Target, the E6 protein of bovine papillomavirus type 1: MDLKPFARTNPFSGLDCLWCREPLTEVDAFRCMVKDFHVVIREGCRYGACTICLENCLATERRLWQGVPVTGEEAELLHGKTLDRLCIRCCYCGGKLTKNEKHRHVLFNEPFCKTRANIIRGRCYDCCRHGSRSKYP

Starting design, a 92-residue minibinder: GFEEILAEAERRFARLAANPRSVTPEQADELRNLLLTLIEMVQAMVLPGAPPLPVDPEVMRFLQRAGEFVIQFMEGGGRSSEEYLRRLRREQ

Predicted complex (target, then binder):
Amino acid sequence: MDLKPFARTNPFSGLDCLWCREPLTEVDAFRCMVKDFHVVIREGCRYGACTICLENCLATERRLWQGVPVTGEEAELLHGKTLDRLCIRCCYCGGKLTKNEKHRHVLFNEPFCKTRANIIRGRCYDCCRHGSRSKYP
Amino acid sequence: GFEEILAEAERRFARLAANPRSVTPEQADELRNLLLTLIEMVQAMVLPGAPPLPVDPEVMRFLQRAGEFVIQFMEGGGRSSEEYLRRLRREQ
Repeated sequence: MDLKPFARTNPFSGLDCLWCREPLTEVDAFRCMVKDFHVVIREGCRYGACTICLENCLATERRLWQGVPVTGEEAELLHGKTLDRLCIRCCYCGGKLTKNEKHRHVLFNEPFCKTRANIIRGRCYDCCRHGSRSKYP
Repeated sequence: GFEEILAEAERRFARLAANPRSVTPEQADELRNLLLTLIEMVQAMVLPGAPPLPVDPEVMRFLQRAGEFVIQFMEGGGRSSEEYLRRLRREQ
């Protein structure tokens, strides 16, 4: 019996990926929870999204349609929210940008990117520091 | 809705893939826009605020294959490479 009776449960633990139907690894289940993804219900089953499928989906979008660079001010005007309150996800990994990550775009004059669907994307610290993701937009 | 857009995208991809050397930029662009619409709807399912949609693994495989077809056409300046066209025929 675990002596920590208040341990958090992960709603994605034990679920399959919506797209590839493979079981989520514990790491991918954790990522879904931390990134605040939706638990998808289809035909009575619950699903998440594995990292590979999610990142492939985001990459396909970027390759099919180049996003439009926008300033933080333009993003605020488009959505009627301050930058601090606007939910902006990373275009590479789908993770929510923290307040500091959003402010880094402004401080370093790095544009945000607007999708065809008027969704604002940016780049998180991890993706900004690593490999092929250092090229942005 | 989603199922109607998916069916149209599938029909267009099948016609274009059957005759890839005859594809015009206009045809590729029409398919591209259908694929982007489908991708936006699928992404919205995972991110908060989207209603659930009936998506199965074949839909995502279709989006990846049809997307690659359009990407190869666009990156080849309106013409896909012969290497890619040979791969496409084997997958048919």

The binder's second and third helices cover a site that includes the target's hydrophobic Trp19, Phe37 and Leu64, its acidic Glu61, and several arginines. The structures and binding changes here all come from a computer model judging predicted interfaces, not from measurements. Each trial edits the best design so far, called the parent.

## Trial 1

Q: Is the R32F variant predicted to bind more strongly than the parent, or more weakly?

A: Far more weakly. The binder's Arg32, in helix 2, hydrogen-bonds to the backbone of target Leu64. A phenylalanine side chain cannot do that, which may explain the loss, but the variant cannot be placed reliably on the target.

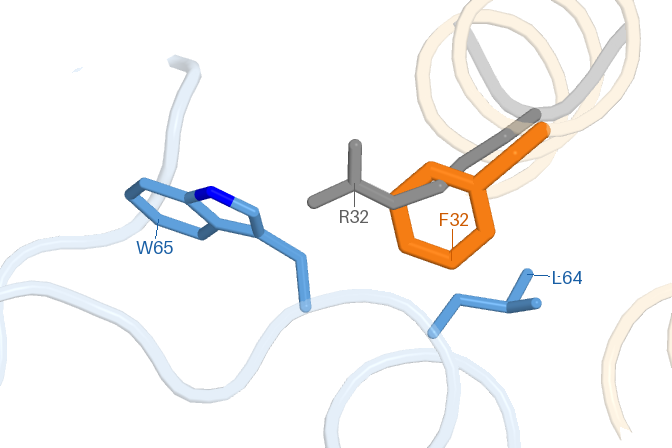
R32F near target Leu64 and Trp65, with the old side chain gray, the new one orange and target residues blue. Here and below, any dashes link polar atoms that lie close in one sampled model; a bond that most other predictions lack is treated as absent in the text.

## Trial 2

Q: Up, down or flat: where does T37W+A50H+P57E send predicted binding?

A: Probably down. In helix 2, Trp37 only grazes target Arg116, to which threonine hydrogen-bonds. The loop's new His50 brushes target His38, and position 57 in helix 3 trades packing against target Arg21 for a backbone hydrogen bond with Trp19. No single edit can be blamed.

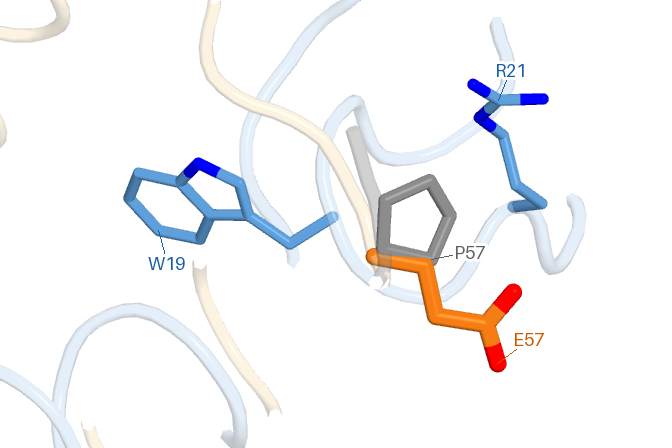
P57E with target Trp19 and Arg21.

## Trial 3

Q: Would dropping E40V+M45L mean missing a better predicted binder?

A: No, predicted binding declines. In helix 2, valine at 40 still touches target Ala117 but lacks glutamate's salt bridge to Arg116, while position 45 moves from target Val40 to Leu18. Either change could be responsible.

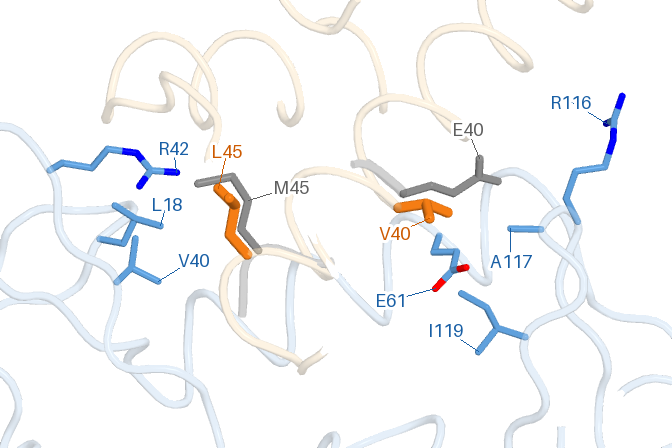
E40V+M45L with target Leu18, Val40, Glu61, Arg116 and Ala117.

## Trial 4

Q: Is L53E+P57S computed to bind worse than the parent?

A: Probably, yes. The loop's Glu53 hydrogen-bonds to target Asn118, whereas leucine only skims Arg42, but Ser57 gives up proline's contact with target Arg21. The binder also shifts, and its Val46 leaves target Trp19.

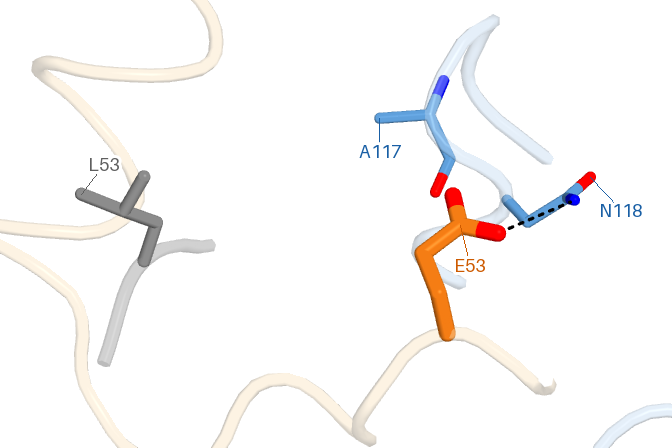
L53E with target Ala117 and Asn118, the parent overlaid on the new pose.

## Trial 5

Q: How does V70F affect modelled recognition of the target?

A: Recognition suffers. Valine and phenylalanine at this helix 3 position both rest against target Leu64. Contacts elsewhere rearrange, with binder Val42 losing target Trp19, so the larger ring may disturb the fit.

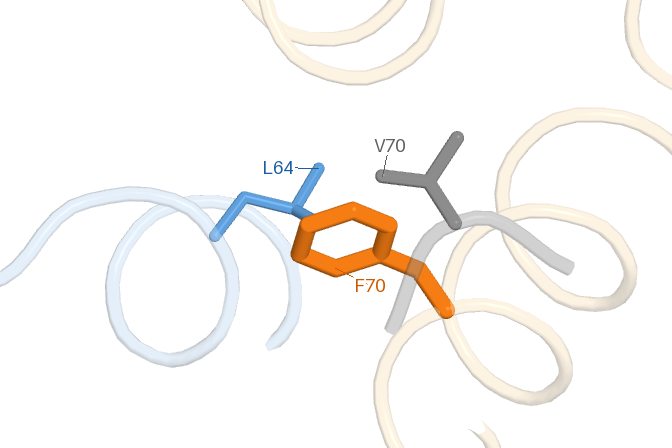
V70F beside target Leu64.

## Trial 6

Q: In which direction should E40R shift affinity?

A: Upward: predicted affinity rises greatly, and this becomes the parent. The binder's Glu40 forms a salt bridge with target Arg116 but lies near the target's negative Glu61. Arginine gives up that bridge, keeps the contact with target Ala117 and reaches Ile119. Relief of repulsion and extra packing may work together, since valine also removes the charge yet fares worse alongside M45L.

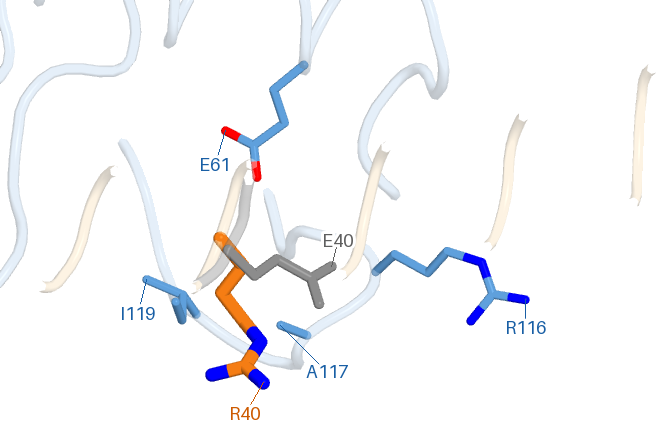
E40R with target Glu61, Arg116, Ala117 and Ile119.

## Trial 7

Q: Which better describes S22K+V42A, a stronger or a weaker predicted binder?

A: A much weaker one. In helix 2, Val42 sits against target Trp19, which alanine hardly reaches here. Loop position 22 has no lasting target contact before or after. Lost packing is a possible cause, but the edits are not tested separately.

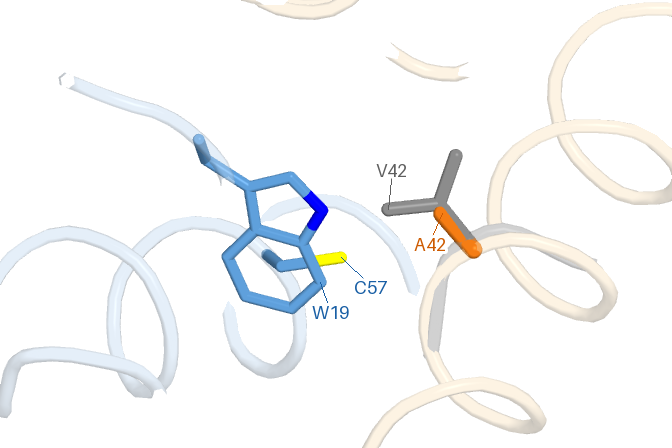
V42A with target Trp19 and Cys57.

## Trial 8

Q: Does computed binding go up, go down or stay flat with P54E+M60V+I71Y?

A: Sharply down. Loop position 54 still just brushes target Arg42, and position 60 in helix 3 still meets target Trp19. Farther along that helix, Ile71 touches target Arg63 and Leu64, but tyrosine keeps only Arg63. Binder Met74 also loses Leu64, suggesting that the ring fits poorly, though the other edits may contribute.

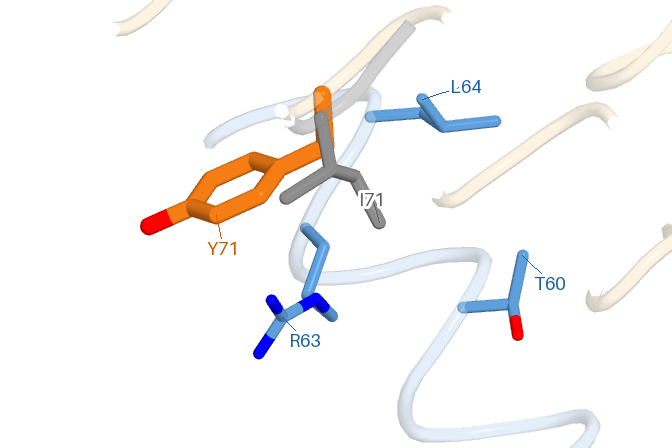
I71Y with target Thr60, Arg63 and Leu64.

## Trial 9

Q: If I set I39Y+Q43R+D56T aside, do I miss a better binder?

A: No, it is predicted to bind about the same. In helix 2, Tyr39 adds target Cys57, Glu61 and Leu64 to isoleucine's contact with Thr60. Arg43 replaces hydrogen bonds to target Glu61 and Arg121 with a salt bridge to the first and likely repulsion from the second. Loop position 56 stays peripheral. More contacts need not mean a better design.

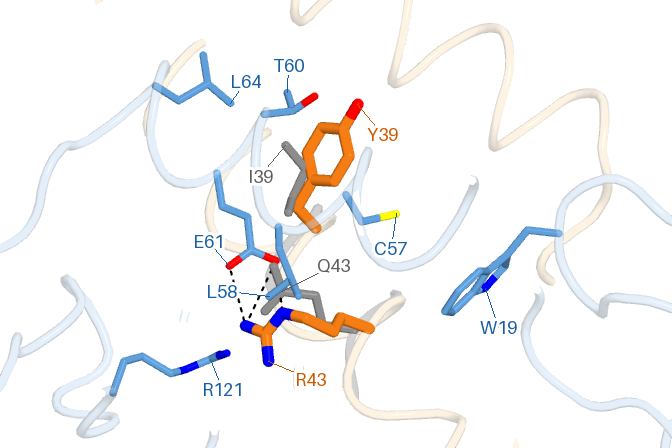
I39Y+Q43R with target Cys57, Thr60, Glu61, Leu64 and Arg121.

## Trial 10

Q: Is P48E+I71D expected to bind worse than the parent?

A: No, they are comparable, and the parent stays. Glu48, ending helix 2, loosens proline's contact with target His38. Asp71 keeps target Arg63 but loses Leu64, which binder Leu35 now touches. Isoleucine at 71 thus seems dispensable, at least in this pairing.

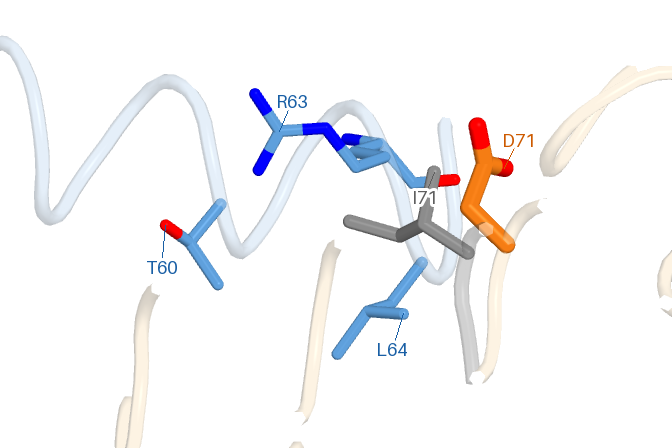
I71D with target Thr60, Arg63 and Leu64.

## Trial 11

Q: What does G67R do to predicted recognition?

A: Recognition suffers badly. The binder's Gly67, in helix 3, lightly touches target Thr60 and Leu64. There may be no room for arginine, although the variant's placement is too uncertain to confirm this.

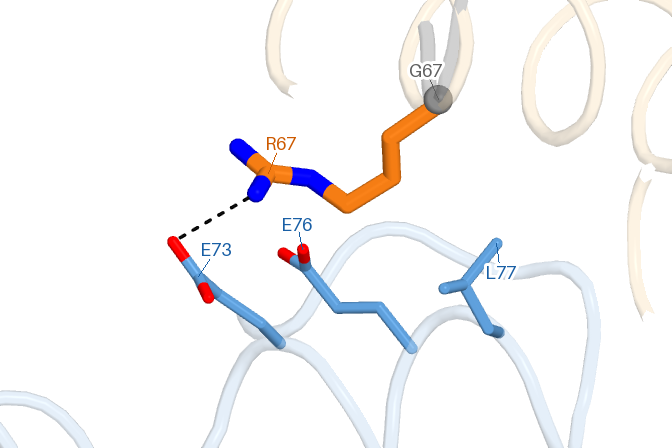
G67R with target Glu73, Glu76 and Leu77, the parent overlaid on the new pose.

## Trial 12

Q: Which way is V46N predicted to move affinity?

A: Downward. Like valine, Asn46 in helix 2 lies against target Trp19 and Phe37 and makes a backbone hydrogen bond with His38, but binder Leu47 loses Phe37. A polar amide probably suits this aromatic patch less well than a hydrocarbon does.

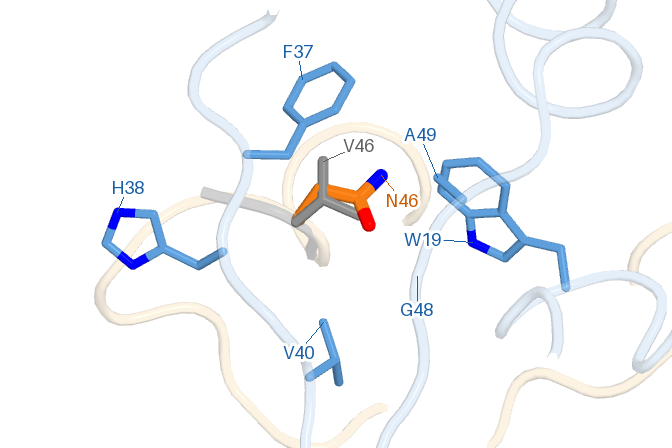
V46N with target Trp19, Phe37, His38 and Ala49.

## Trial 13

Q: Is R32W+P57Q+M60F modelled as a stronger binder than the parent, or a weaker one?

A: A far weaker one, with no dependable bound structure. In the parent, Arg32 bonds to the backbone of target Leu64, Pro57 meets target Cys20 and Arg21, and Met60 meets target Trp19. The result echoes R32F, but any of these edits could contribute.

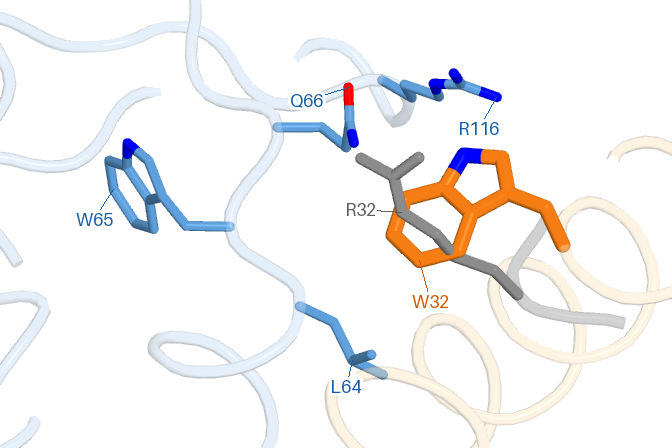
R32W with target Leu64, Trp65, Gln66 and Arg116.

## Trial 14

Q: Up, down or flat: how does I71W affect expected binding?

A: Down, by a lot. Like tyrosine, tryptophan keeps target Arg63 while both it and binder Met74 lose target Leu64. Binder Glu68 also loses its salt bridge to Arg63. Since the aspartate variant is tolerated, bulk at 71 seems the likelier problem than that position's missing Leu64 contact.

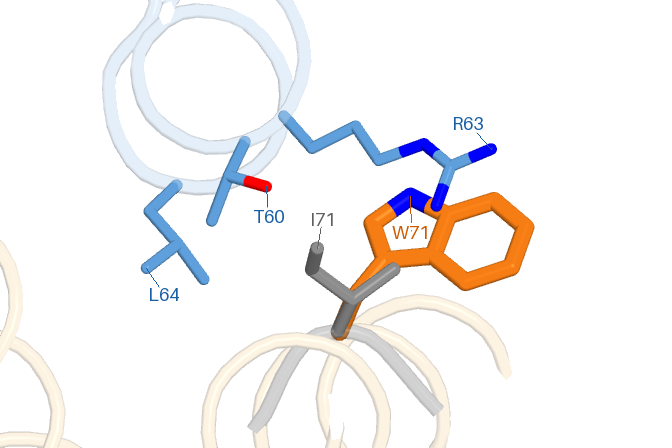
I71W with target Thr60, Arg63 and Leu64.

## Trial 15

Q: Would leaving out the Q43E variant cost me a better binder?

A: No, computed binding is about the same, so the parent stays. Binder Gln43 hydrogen-bonds to target Glu61 and Arg121. Glutamate forms a salt bridge with Arg121 but brings a like charge near Glu61, and the two effects may cancel.

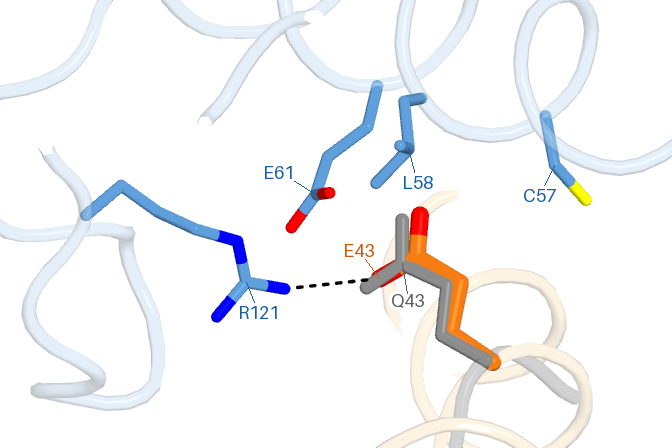
Q43E with target Cys57, Leu58, Glu61 and Arg121.

## Trial 16

Q: Is Q43E+P48D predicted to bind worse than the parent?

A: No, better, and it becomes the parent. Glu43 again pairs with target Arg121, while Asp48 retains little of proline's contact with target His38. Binder Met45 and Pro52 gain packing against target Val40 and Ile41, respectively. Because Q43E alone changes little, P48D appears to make the difference, by itself or with Glu43, though its own contacts do not show why.

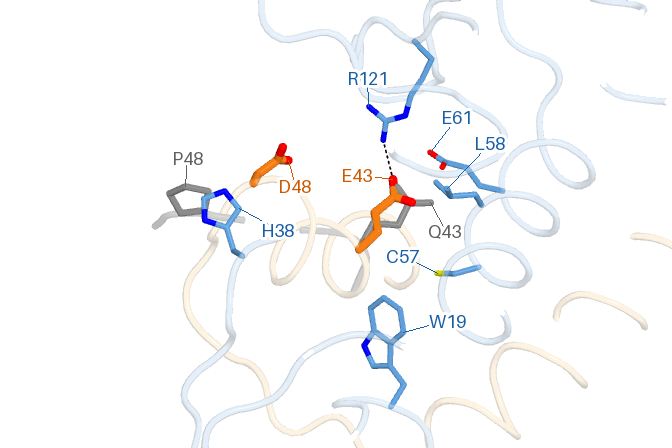
Q43E+P48D with target His38, Glu61 and Arg121.

## Trial 17

Q: Can you explain how I5L+V42A+E83D affects modelled recognition?

A: Recognition improves slightly, and the edits are kept. Binder positions 5 and 83, in helices 1 and 4, make no persistent target contact either way. Ala42 now preserves valine's packing against target Trp19, unlike in trial 7, so its effect may depend on context. Binder Asp56 gains salt bridges to target Arg21 and Arg42, while binder Glu75 loses one to target Arg63. No edit can be credited alone.

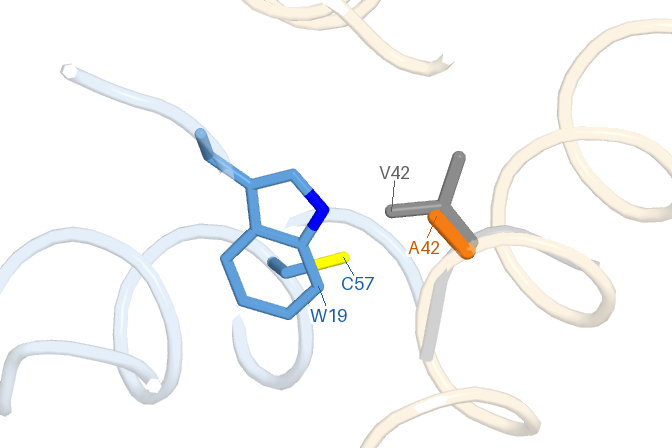
V42A beside target Trp19 and Cys57.

## What this target wants

The best design comes from trial 17, carries I5L+E40R+V42A+Q43E+P48D+E83D, and is predicted to bind far better than the start: GFEELLAEAERRFARLAANPRSVTPEQADELRNLLLTLIRMAEAMVLDGAPPLPVDPEVMRFLQRAGEFVIQFMEGGGRSSEDYLRRLRREQ

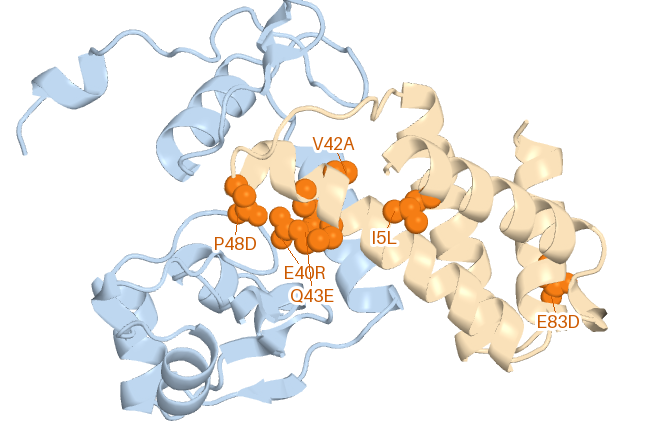
The final complex, with the target pale blue, the binder pale orange and side chains that differ from the start as orange spheres.

The predictions favor an interface carried by helix 2 and supported by helix 3. They most clearly favor arginine at binder position 40, reaching target Ala117 and Ile119, and at 32, bonding to the backbone of target Leu64. Hydrophobic contacts are retained throughout: binder Val46 and Met60 against target Trp19, and binder Leu36 and Val70 against target Leu64. Glutamate at binder position 43, facing target Arg121, is favored when paired with aspartate at 48, and alanine at 42 seems acceptable where it still reaches Trp19.

On the binder, the predictions argue against aromatic rings at 32, 70 and 71, arginine in place of Gly67, and polar asparagine at 46.